# Fitting a Minibinder to a Response Regulator Domain

How does a small protein cover an oily patch that has charges all around it? Nonpolar side chains need to meet closely enough to exclude water, while charged groups need either a partner or a way out to solvent. That was the problem posed by our target, a response regulatory domain-containing protein from Bacteroidota.

The target sequence: MNKVNRLWVVDDDEIYRFAIKIIINRACIAEQTFYFDNGQVAVDAFVENLSDPGQLPDLILLDLNMPVLDGWQFLDAVGKLLPSLSKKVNIFLVSSSNDEEDFARARSLREVHDLIVKPLTTKSLNEIMLRLQQGPIAC

The starting binder, 70 residues in three helices: RTAAEALAFMRRILAVLARRTEQARRDGDADGADFYFPAYRLILRKYGVLLRRYEAGDSTIPERIQRIVN

Structure prediction before any mutation:
Amino acid sequence: MNKVNRLWVVDDDEIYRFAIKIIINRACIAEQTFYFDNGQVAVDAFVENLSDPGQLPDLILLDLNMPVLDGWQFLDAVGKLLPSLSKKVNIFLVSSSNDEEDFARARSLREVHDLIVKPLTTKSLNEIMLRLQQGPIAC
Amino acid sequence: RTAAEALAFMRRILAVLARRTEQARRDGDADGADFYFPAYRLILRKYGVLLRRYEAGDSTIPERIQRIVN
Repeated sequence: MNKVNRLWVVDDDEIYRFAIKIIINRACIAEQTFYFDNGQVAVDAFVENLSDPGQLPDLILLDLNMPVLDGWQFLDAVGKLLPSLSKKVNIFLVSSSNDEEDFARARSLREVHDLIVKPLTTKSLNEIMLRLQQGPIAC
Repeated sequence: RTAAEALAFMRRILAVLARRTEQARRDGDADGADFYFPAYRLILRKYGVLLRRYEAGDSTIPERIQRIVN
């Protein structure tokens, strides 16, 4: 099973981050994993590393519902930057609910691979990794 | 962070994990329960070992807890 080099988890729920850390470590899906407790901190880290793509993530698991800067606002800020990068940054949105408007919006955004309902189980993580091997255009 | 503070932190995490597991079970949310319960079980096992060592005077307990939560 292939690994991504750098994984970012952006989620404000401390307990969810703790639980998913255990799942991610068991699944062995990343060489390094970084955790951000709000969208603004993640945007700042992304912008700070624009000149060094090796420090940017290969995969972002992005929570929609966050204080300070939510997942949609993160996408607005980061999405503009993605076309100019020499590195592919894959983004999966994560939501606590199956809101059809959120799914429709996620599907309309080129920078988003999919929207997944929390929690991200081992099965969910394995499916994400399989989709990354197939590439961003899944027909 | 003292050893006592580190153990108290682990107890807080355990309490929330247990509550979320039980809520998921009451709601019929099998995925939620399967997500939180393994984390609860793992931390509970580690907590039990660390507490016994702390009570026996093991000075390494704060360092061990930091590795778990980092």

None of these binders was made or assayed; every structure and outcome is a prediction.

In the starting model, binder helix 1 laid I13, V16 and L17 over target I15 and F18, and its R20 formed a salt bridge with target D13. Helix 2 presented F35, Y36, A39, L42 and I43 to the surface around target A19 and I22, and the binder's tail made backbone hydrogen bonds to target K21. Each mutant was built on the best design so far and compared with it. Residues belong to the binder unless marked as the target's.

## The rim and the salt bridge

D31→A, within helix 2 of the binder, was predicted to favor binding. The aspartate had only grazed target P119, and the alanine just brushed target P119 and T121. With so little change in contact, the benefit may have come from removing a charge beside a nonpolar ring. A31 was carried forward.

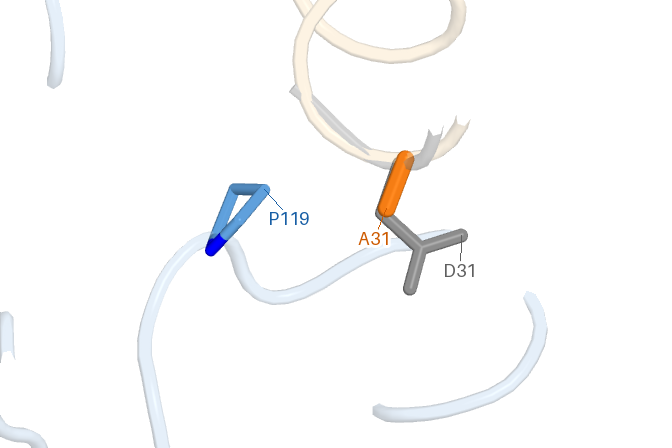
D31→A beside target P119, with the old side chain in gray, the new one in orange and the target in blue. Each close-up shows one of several predicted models, with close polar atoms joined by dashes; only those that persist from model to model count as bonds in the text.

Grafting F9→W and R20→W onto the best design so far greatly loosened its predicted grip. F9 had rested on target F18, while R20 had paired with target D13 and leaned on target I15. The mutant could not be placed reliably. Tryptophan cannot make that salt bridge, though extra bulk at position 9 may also have mattered.

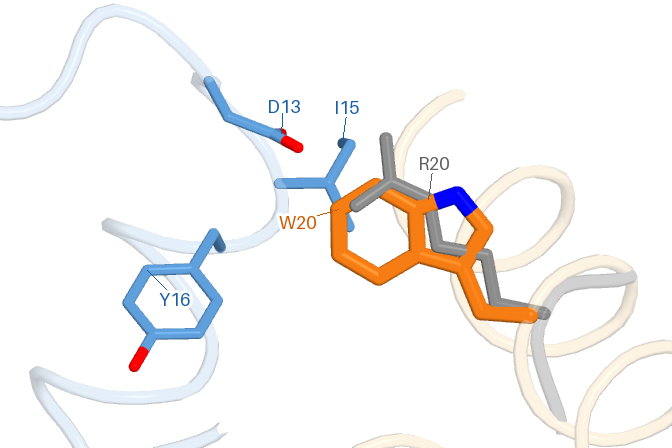
R20→W laid onto the earlier design's pose, with target D13, I15 and Y16.

For R20→F with Y36→R, the computed call was far worse, and no dependable pose emerged. This pair removed the charged partner of target D13 and put a charge where the tyrosine ring had covered target I15 and A19. Either mismatch could have been responsible.

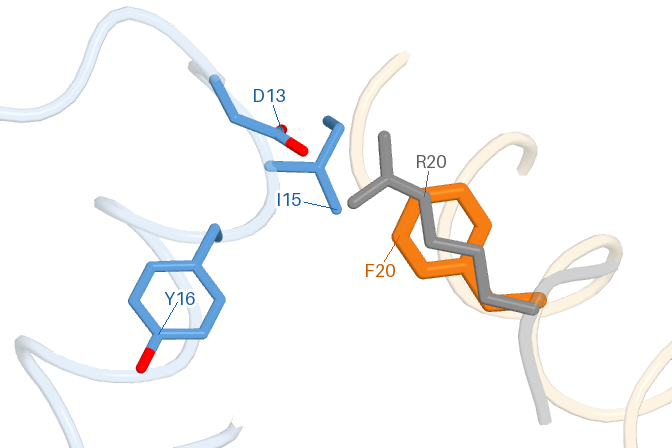
R20→F superimposed on the earlier design's pose, near target D13, I15 and Y16.

## The nonpolar face

I43→K, in helix 2, disfavored modelled binding. Lysine actually lay more closely against target F18 than isoleucine had, but binder F9 and I68 both lost their packing on that ring. A charge in this oily neighborhood probably unsettled the side chains around it, and I43 stayed.

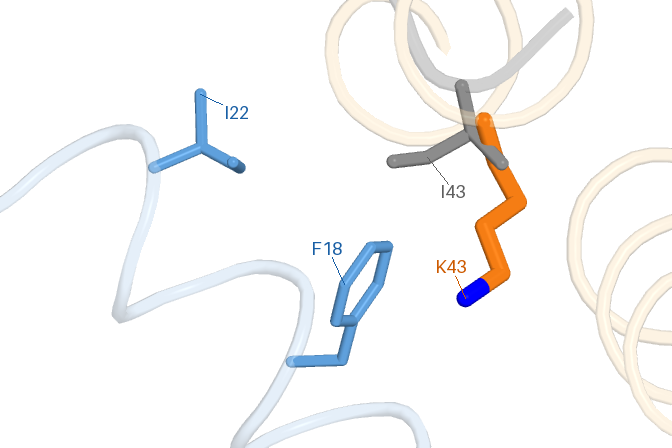
I43→K with target F18 and I22.

Adding R12→K, F35→E and R67→W sharply weakened the expected hold and left the binder's position uncertain. R12 had formed a salt bridge with target E14, and R67 had skimmed target K21. F35 had nestled among target Y16, A19, I20, I23, P119 and L120. Burying a carboxylate in such a pocket is costly, which made F35→E the likeliest culprit, although it was not tried alone.

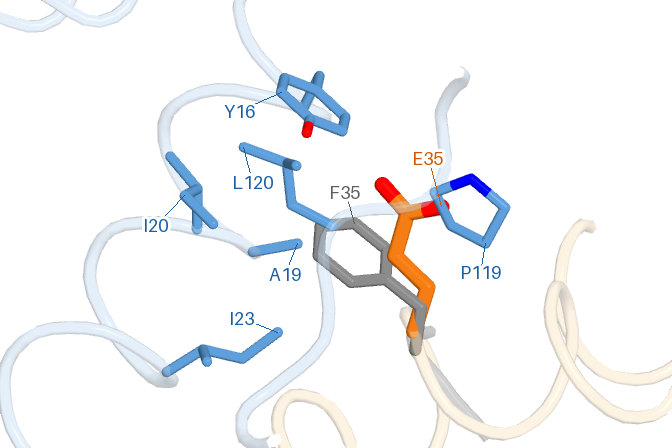
F35→E amid target Y16, A19, I20, I23, P119 and L120.

The prediction for I13→Q, V16→I and T60→S came out worse. I13 had packed against target I15 and F18, whereas glutamine only brushed target E14 and I15. Position 16 kept its contact with target I15, and loop position 60 had no lasting contact either way. A polar amide may have suited that spot poorly, but the replacements could not be separated.

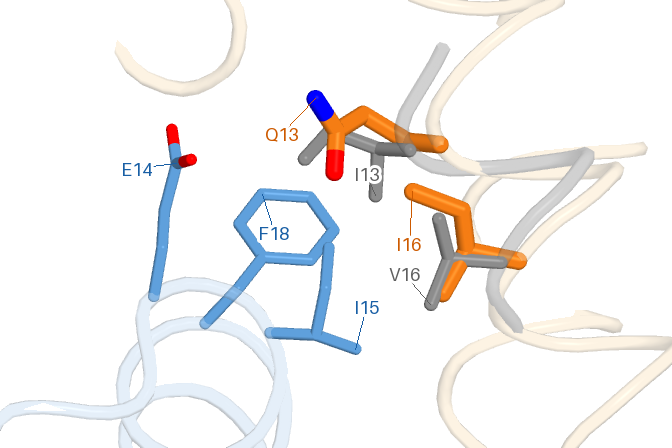
I13→Q and V16→I facing target E14, I15 and F18.

Together, I13→G, G32→N and P38→T favored predicted binding. Glycine gave up the packing at position 13, keeping only a light touch on target F18. N32 settled onto target P119, which G32 had scarcely reached, and position 38 remained at the fringe of target R26. Elsewhere, A31 gained packing on target P119, L42 on target R26 and I43 on target I22. Glycine and proline both tend to destabilize helices, so replacing them may have seated helix 2 better. All three replacements were carried forward.

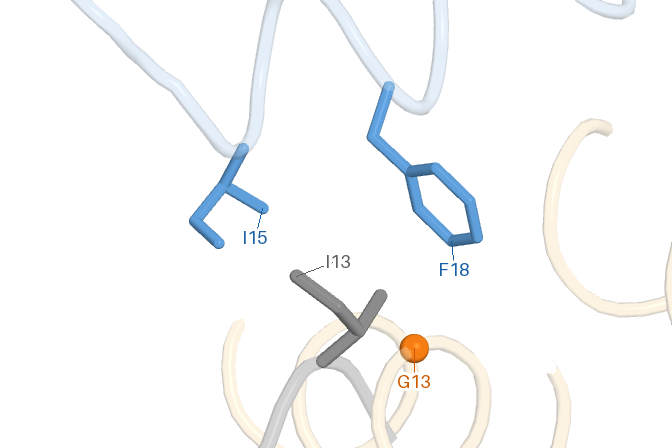
I13→G next to target I15 and F18.

## Around target F18 and A19

Grafting A39→L onto this design loosened its modelled grip considerably. Alanine had sat against target A19, and leucine reached target I22 and I23 as well. However, F35 came away from target I20 and L120, and A31 from target P119. The larger side chain apparently acted as a wedge, gaining contacts locally while lifting its neighbors off the target.

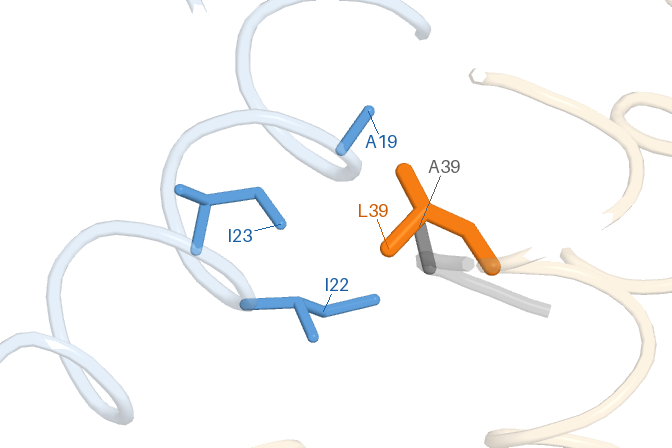
A39→L with target A19, I22 and I23.

For Y36→E with N70→S, the predicted verdict was far worse. Y36 had covered target Y16 and A19, and N70 had lightly touched target K21; neither new residue held a contact. F9 picked up target E14 and I15, but L17 left target F18, I43 and K46 left target I22, and R45 approached the similarly charged target R26. Losing the aromatic ring plausibly shifted the whole interface.

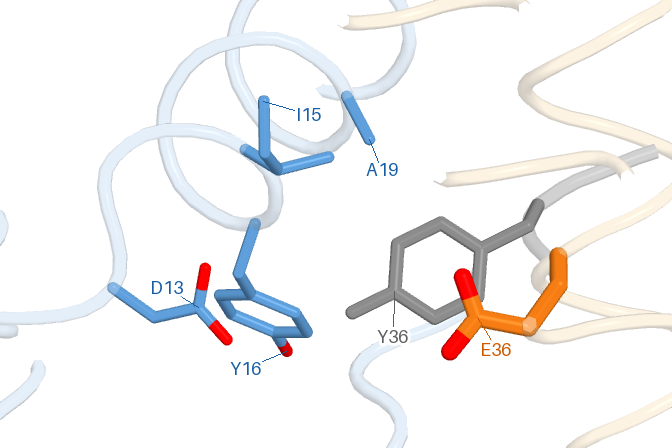
Y36→E near target D13, I15, Y16 and A19.

L17→W, within helix 1, strongly disfavored computed binding. Leucine had fitted against target F18, and with tryptophan no trustworthy arrangement was found. Since both are hydrophobic and nothing else changed, size or shape was the probable cause.

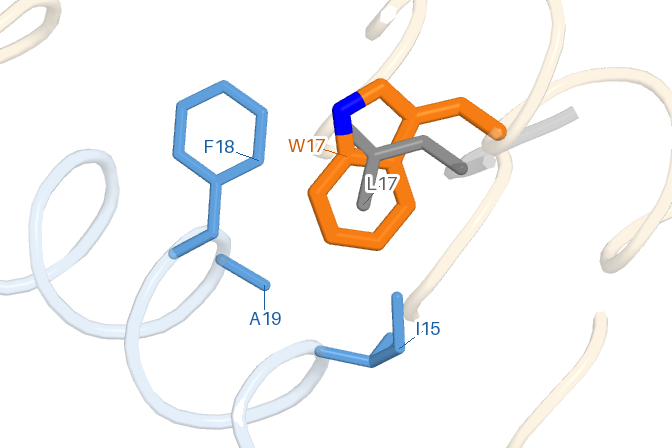
L17→W beside target I15, F18 and A19.

Introducing F9→S, Y36→F and A39→T cost much of the predicted grip, and the pose became unclear. Serine removed the ring that had met target F18, phenylalanine removed the hydroxyl of a residue lying on target Y16 and A19, and threonine added a branch opposite target A19. Crowding at position 39 would agree with the leucine mutant, but this trio could not establish it.

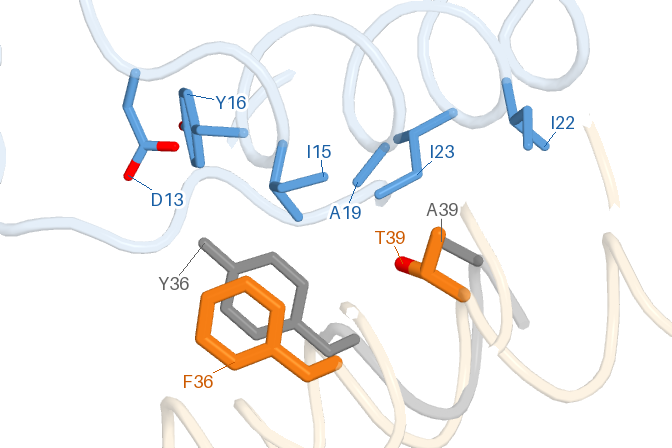
Y36→F and A39→T with target D13, I15, Y16, A19, I22 and I23.

The computed call on Y36→A, A39→L and R67→H was far worse, with no reliable complex to inspect. R67 had made only glancing contact with target K21 and N25. Leucine at position 39 had already hurt by itself, and trimming away the nearby ring that covered target Y16 and A19 brought no rescue.

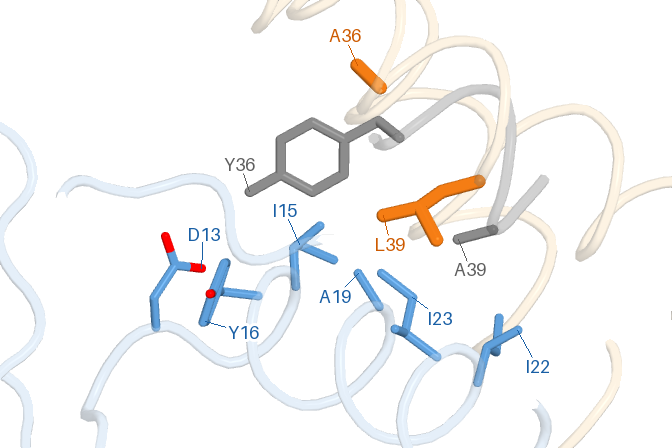
A39→L and Y36→A opposite target D13, I15, Y16, A19, I22 and I23.

## The pocket and the helix 1 flank

F35→Y, Y36→V and K46→F, all in helix 2, weighed heavily against predicted binding. They added a hydroxyl to the ring in the pocket by target I20 and L120, shortened the side chain over target Y16 and A19, and replaced a lysine that had leaned on target I22. Burying an unpaired hydroxyl could have been costly, but without a credible pose the cause stayed open.

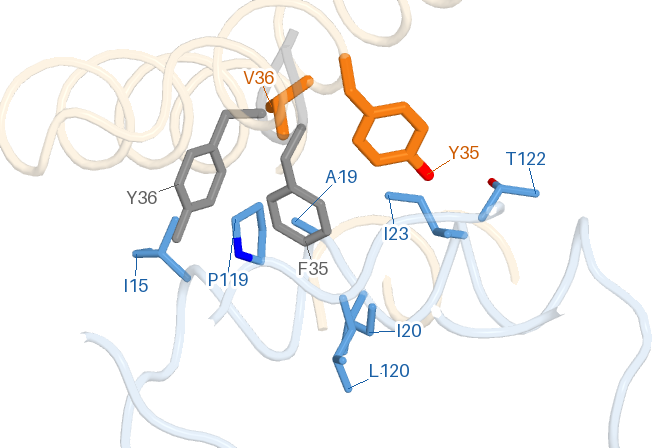
F35→Y and Y36→V laid onto the earlier design's pose, with target I15, A19, I20, I23, P119, L120 and T122.

Grafting on V16→Y, R20→H and A31→I greatly slackened the expected hold and gave no settled placement. V16 and A31 had fitted against target I15 and P119, respectively, where larger groups may have lacked room. Histidine, shorter than arginine and mostly neutral, was also unlikely to preserve the salt bridge to target D13.

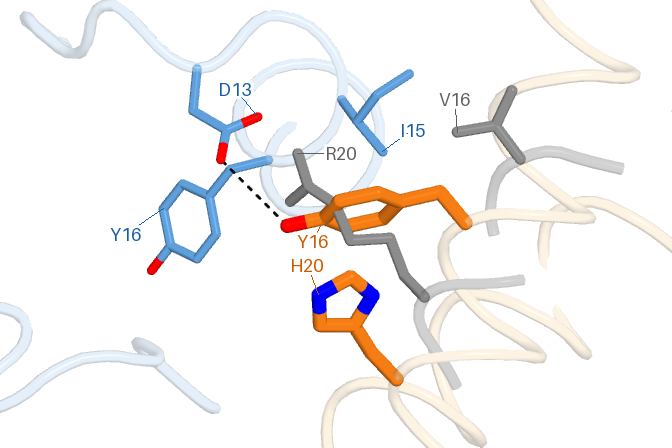
R20→H and V16→Y near target D13, I15 and Y16.

For F9→L, G13→Y and R67→E, the prediction showed little difference. L9 lost hold of target F18, but Y13 packed against target E14, I15 and F18 and hydrogen-bonded to that glutamate. Position 67 went from light contact to a backbone hydrogen bond with target K21, while K46 slipped off target I22. Gains and losses seemed to cancel, and the replacements were not kept.

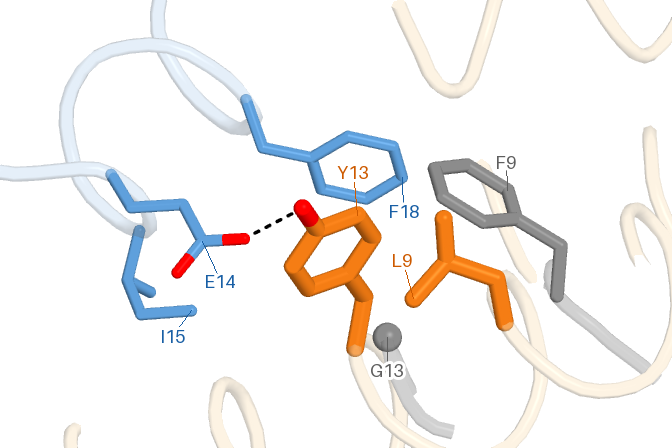
G13→Y and F9→L with target E14, I15 and F18.

## Around target I22

I43→L and I68→E, in helices 2 and 3, strongly favored modelled binding. Leucine retained isoleucine's contacts with target F18 and I22. Glutamate gave up target F18 but stayed on target I22 and hydrogen-bonded to target N25. Meanwhile, L17 gained target A19, K46 lost target I22, and R45 drew near the positive target R26. Leucine's shape or the new hydrogen bond might explain the gain, and both replacements were carried forward.

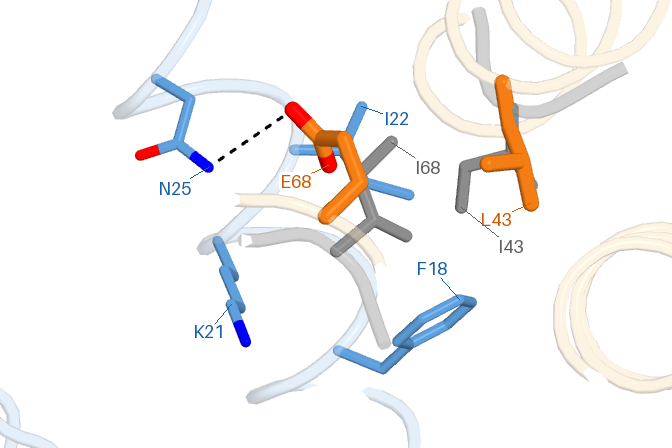
I68→E and I43→L beside target F18, K21, I22 and N25.

Adding R20→W, L42→M and E68→V to the best design so far markedly loosened its computed grip. W20 still lay on target I15, but the salt bridge to target D13 was gone. M42 kept leucine's contacts with target I22 and R26, and V68 traded the hydrogen bond to target N25 for packing on target F18. Y36 also lost target Y16, and R67 its backbone bond to target K21. The missing salt bridge was a reasonable suspect, given the earlier mutants at position 20.

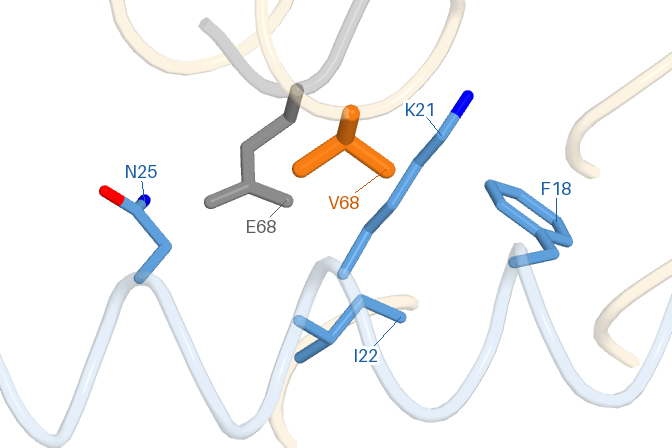
E68→V with target F18, K21, I22 and N25.

On R19→E, L42→I and E68→I, the predicted call was better. Position 19 had no persistent target contact before or after, and I42 kept the packing on target I22 and R26. Restoring isoleucine at 68 exchanged the hydrogen bond to target N25 for packing on target F18 and a backbone bond to target K21. R67 lost its own bond to that lysine, and R45 no longer sat close to target R26. Fuller nonpolar coverage and less repulsion may both have helped, and all three replacements were kept.

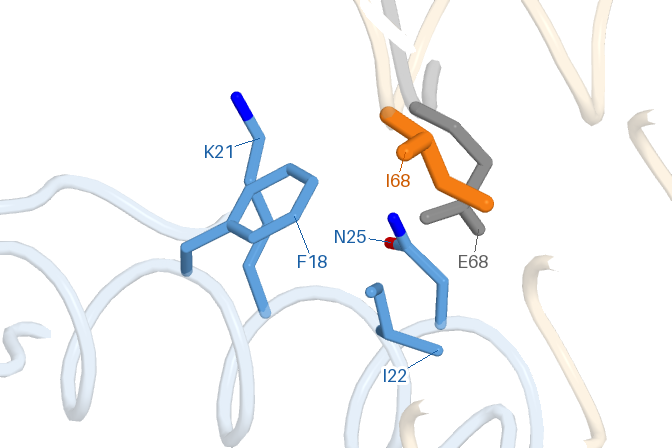
E68→I with target F18, K21, I22 and N25.

G13→F, N32→Y and A39→Y, within the binding region, strongly disfavored predicted binding, and the complex could not be modelled with confidence. G13 had grazed target F18, N32 had rested on target P119, and A39 had fitted against target A19 and I22. An aromatic ring had been tolerated at position 13 in another mutant, so crowding at 39 seemed the likelier explanation.

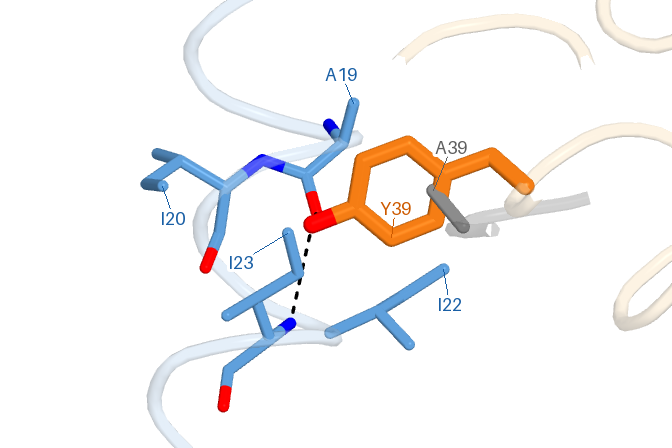
A39→Y facing target A19, I20, I22 and I23.

## The whole interface

The best design overall carried I13→G, R19→E, D31→A, G32→N, P38→T, L42→I and I43→L. It was predicted to bind far better than the start, with a confidently modelled interface.

Its sequence: RTAAEALAFMRRGLAVLAERTEQARRDGDAANADFYFTAYRILLRKYGVLLRRYEAGDSTIPERIQRIVN

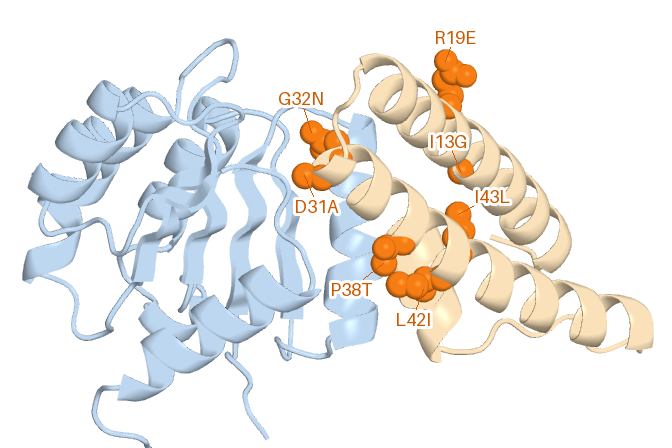
The final complex, with the target in pale blue, the binder in pale orange and side chains that differ from the start as orange spheres.

So what did this target want? The predictions favored a closely fitted nonpolar face centered on helix 2: phenylalanine at 35 in the pocket by target I20 and L120, tyrosine at 36 over target Y16 and A19, and a small alanine at 39. Around target F18 and I22, they favored aliphatic side chains at 17, 42, 43 and 68, joined by F9. At the edges, the preferred design had V16 on target I15, arginine at 20 paired with target D13, and uncharged A31 and N32 against target P119.

The clearest things to avoid, each seen in a single replacement, were extra bulk at 17 or 39, lysine at 43 and aspartate at 31. Every mutant that altered R20, F35 or Y36 also fared far worse, though always alongside other changes. Throughout, the predictions favored side chains that left their neighbors well seated on the target.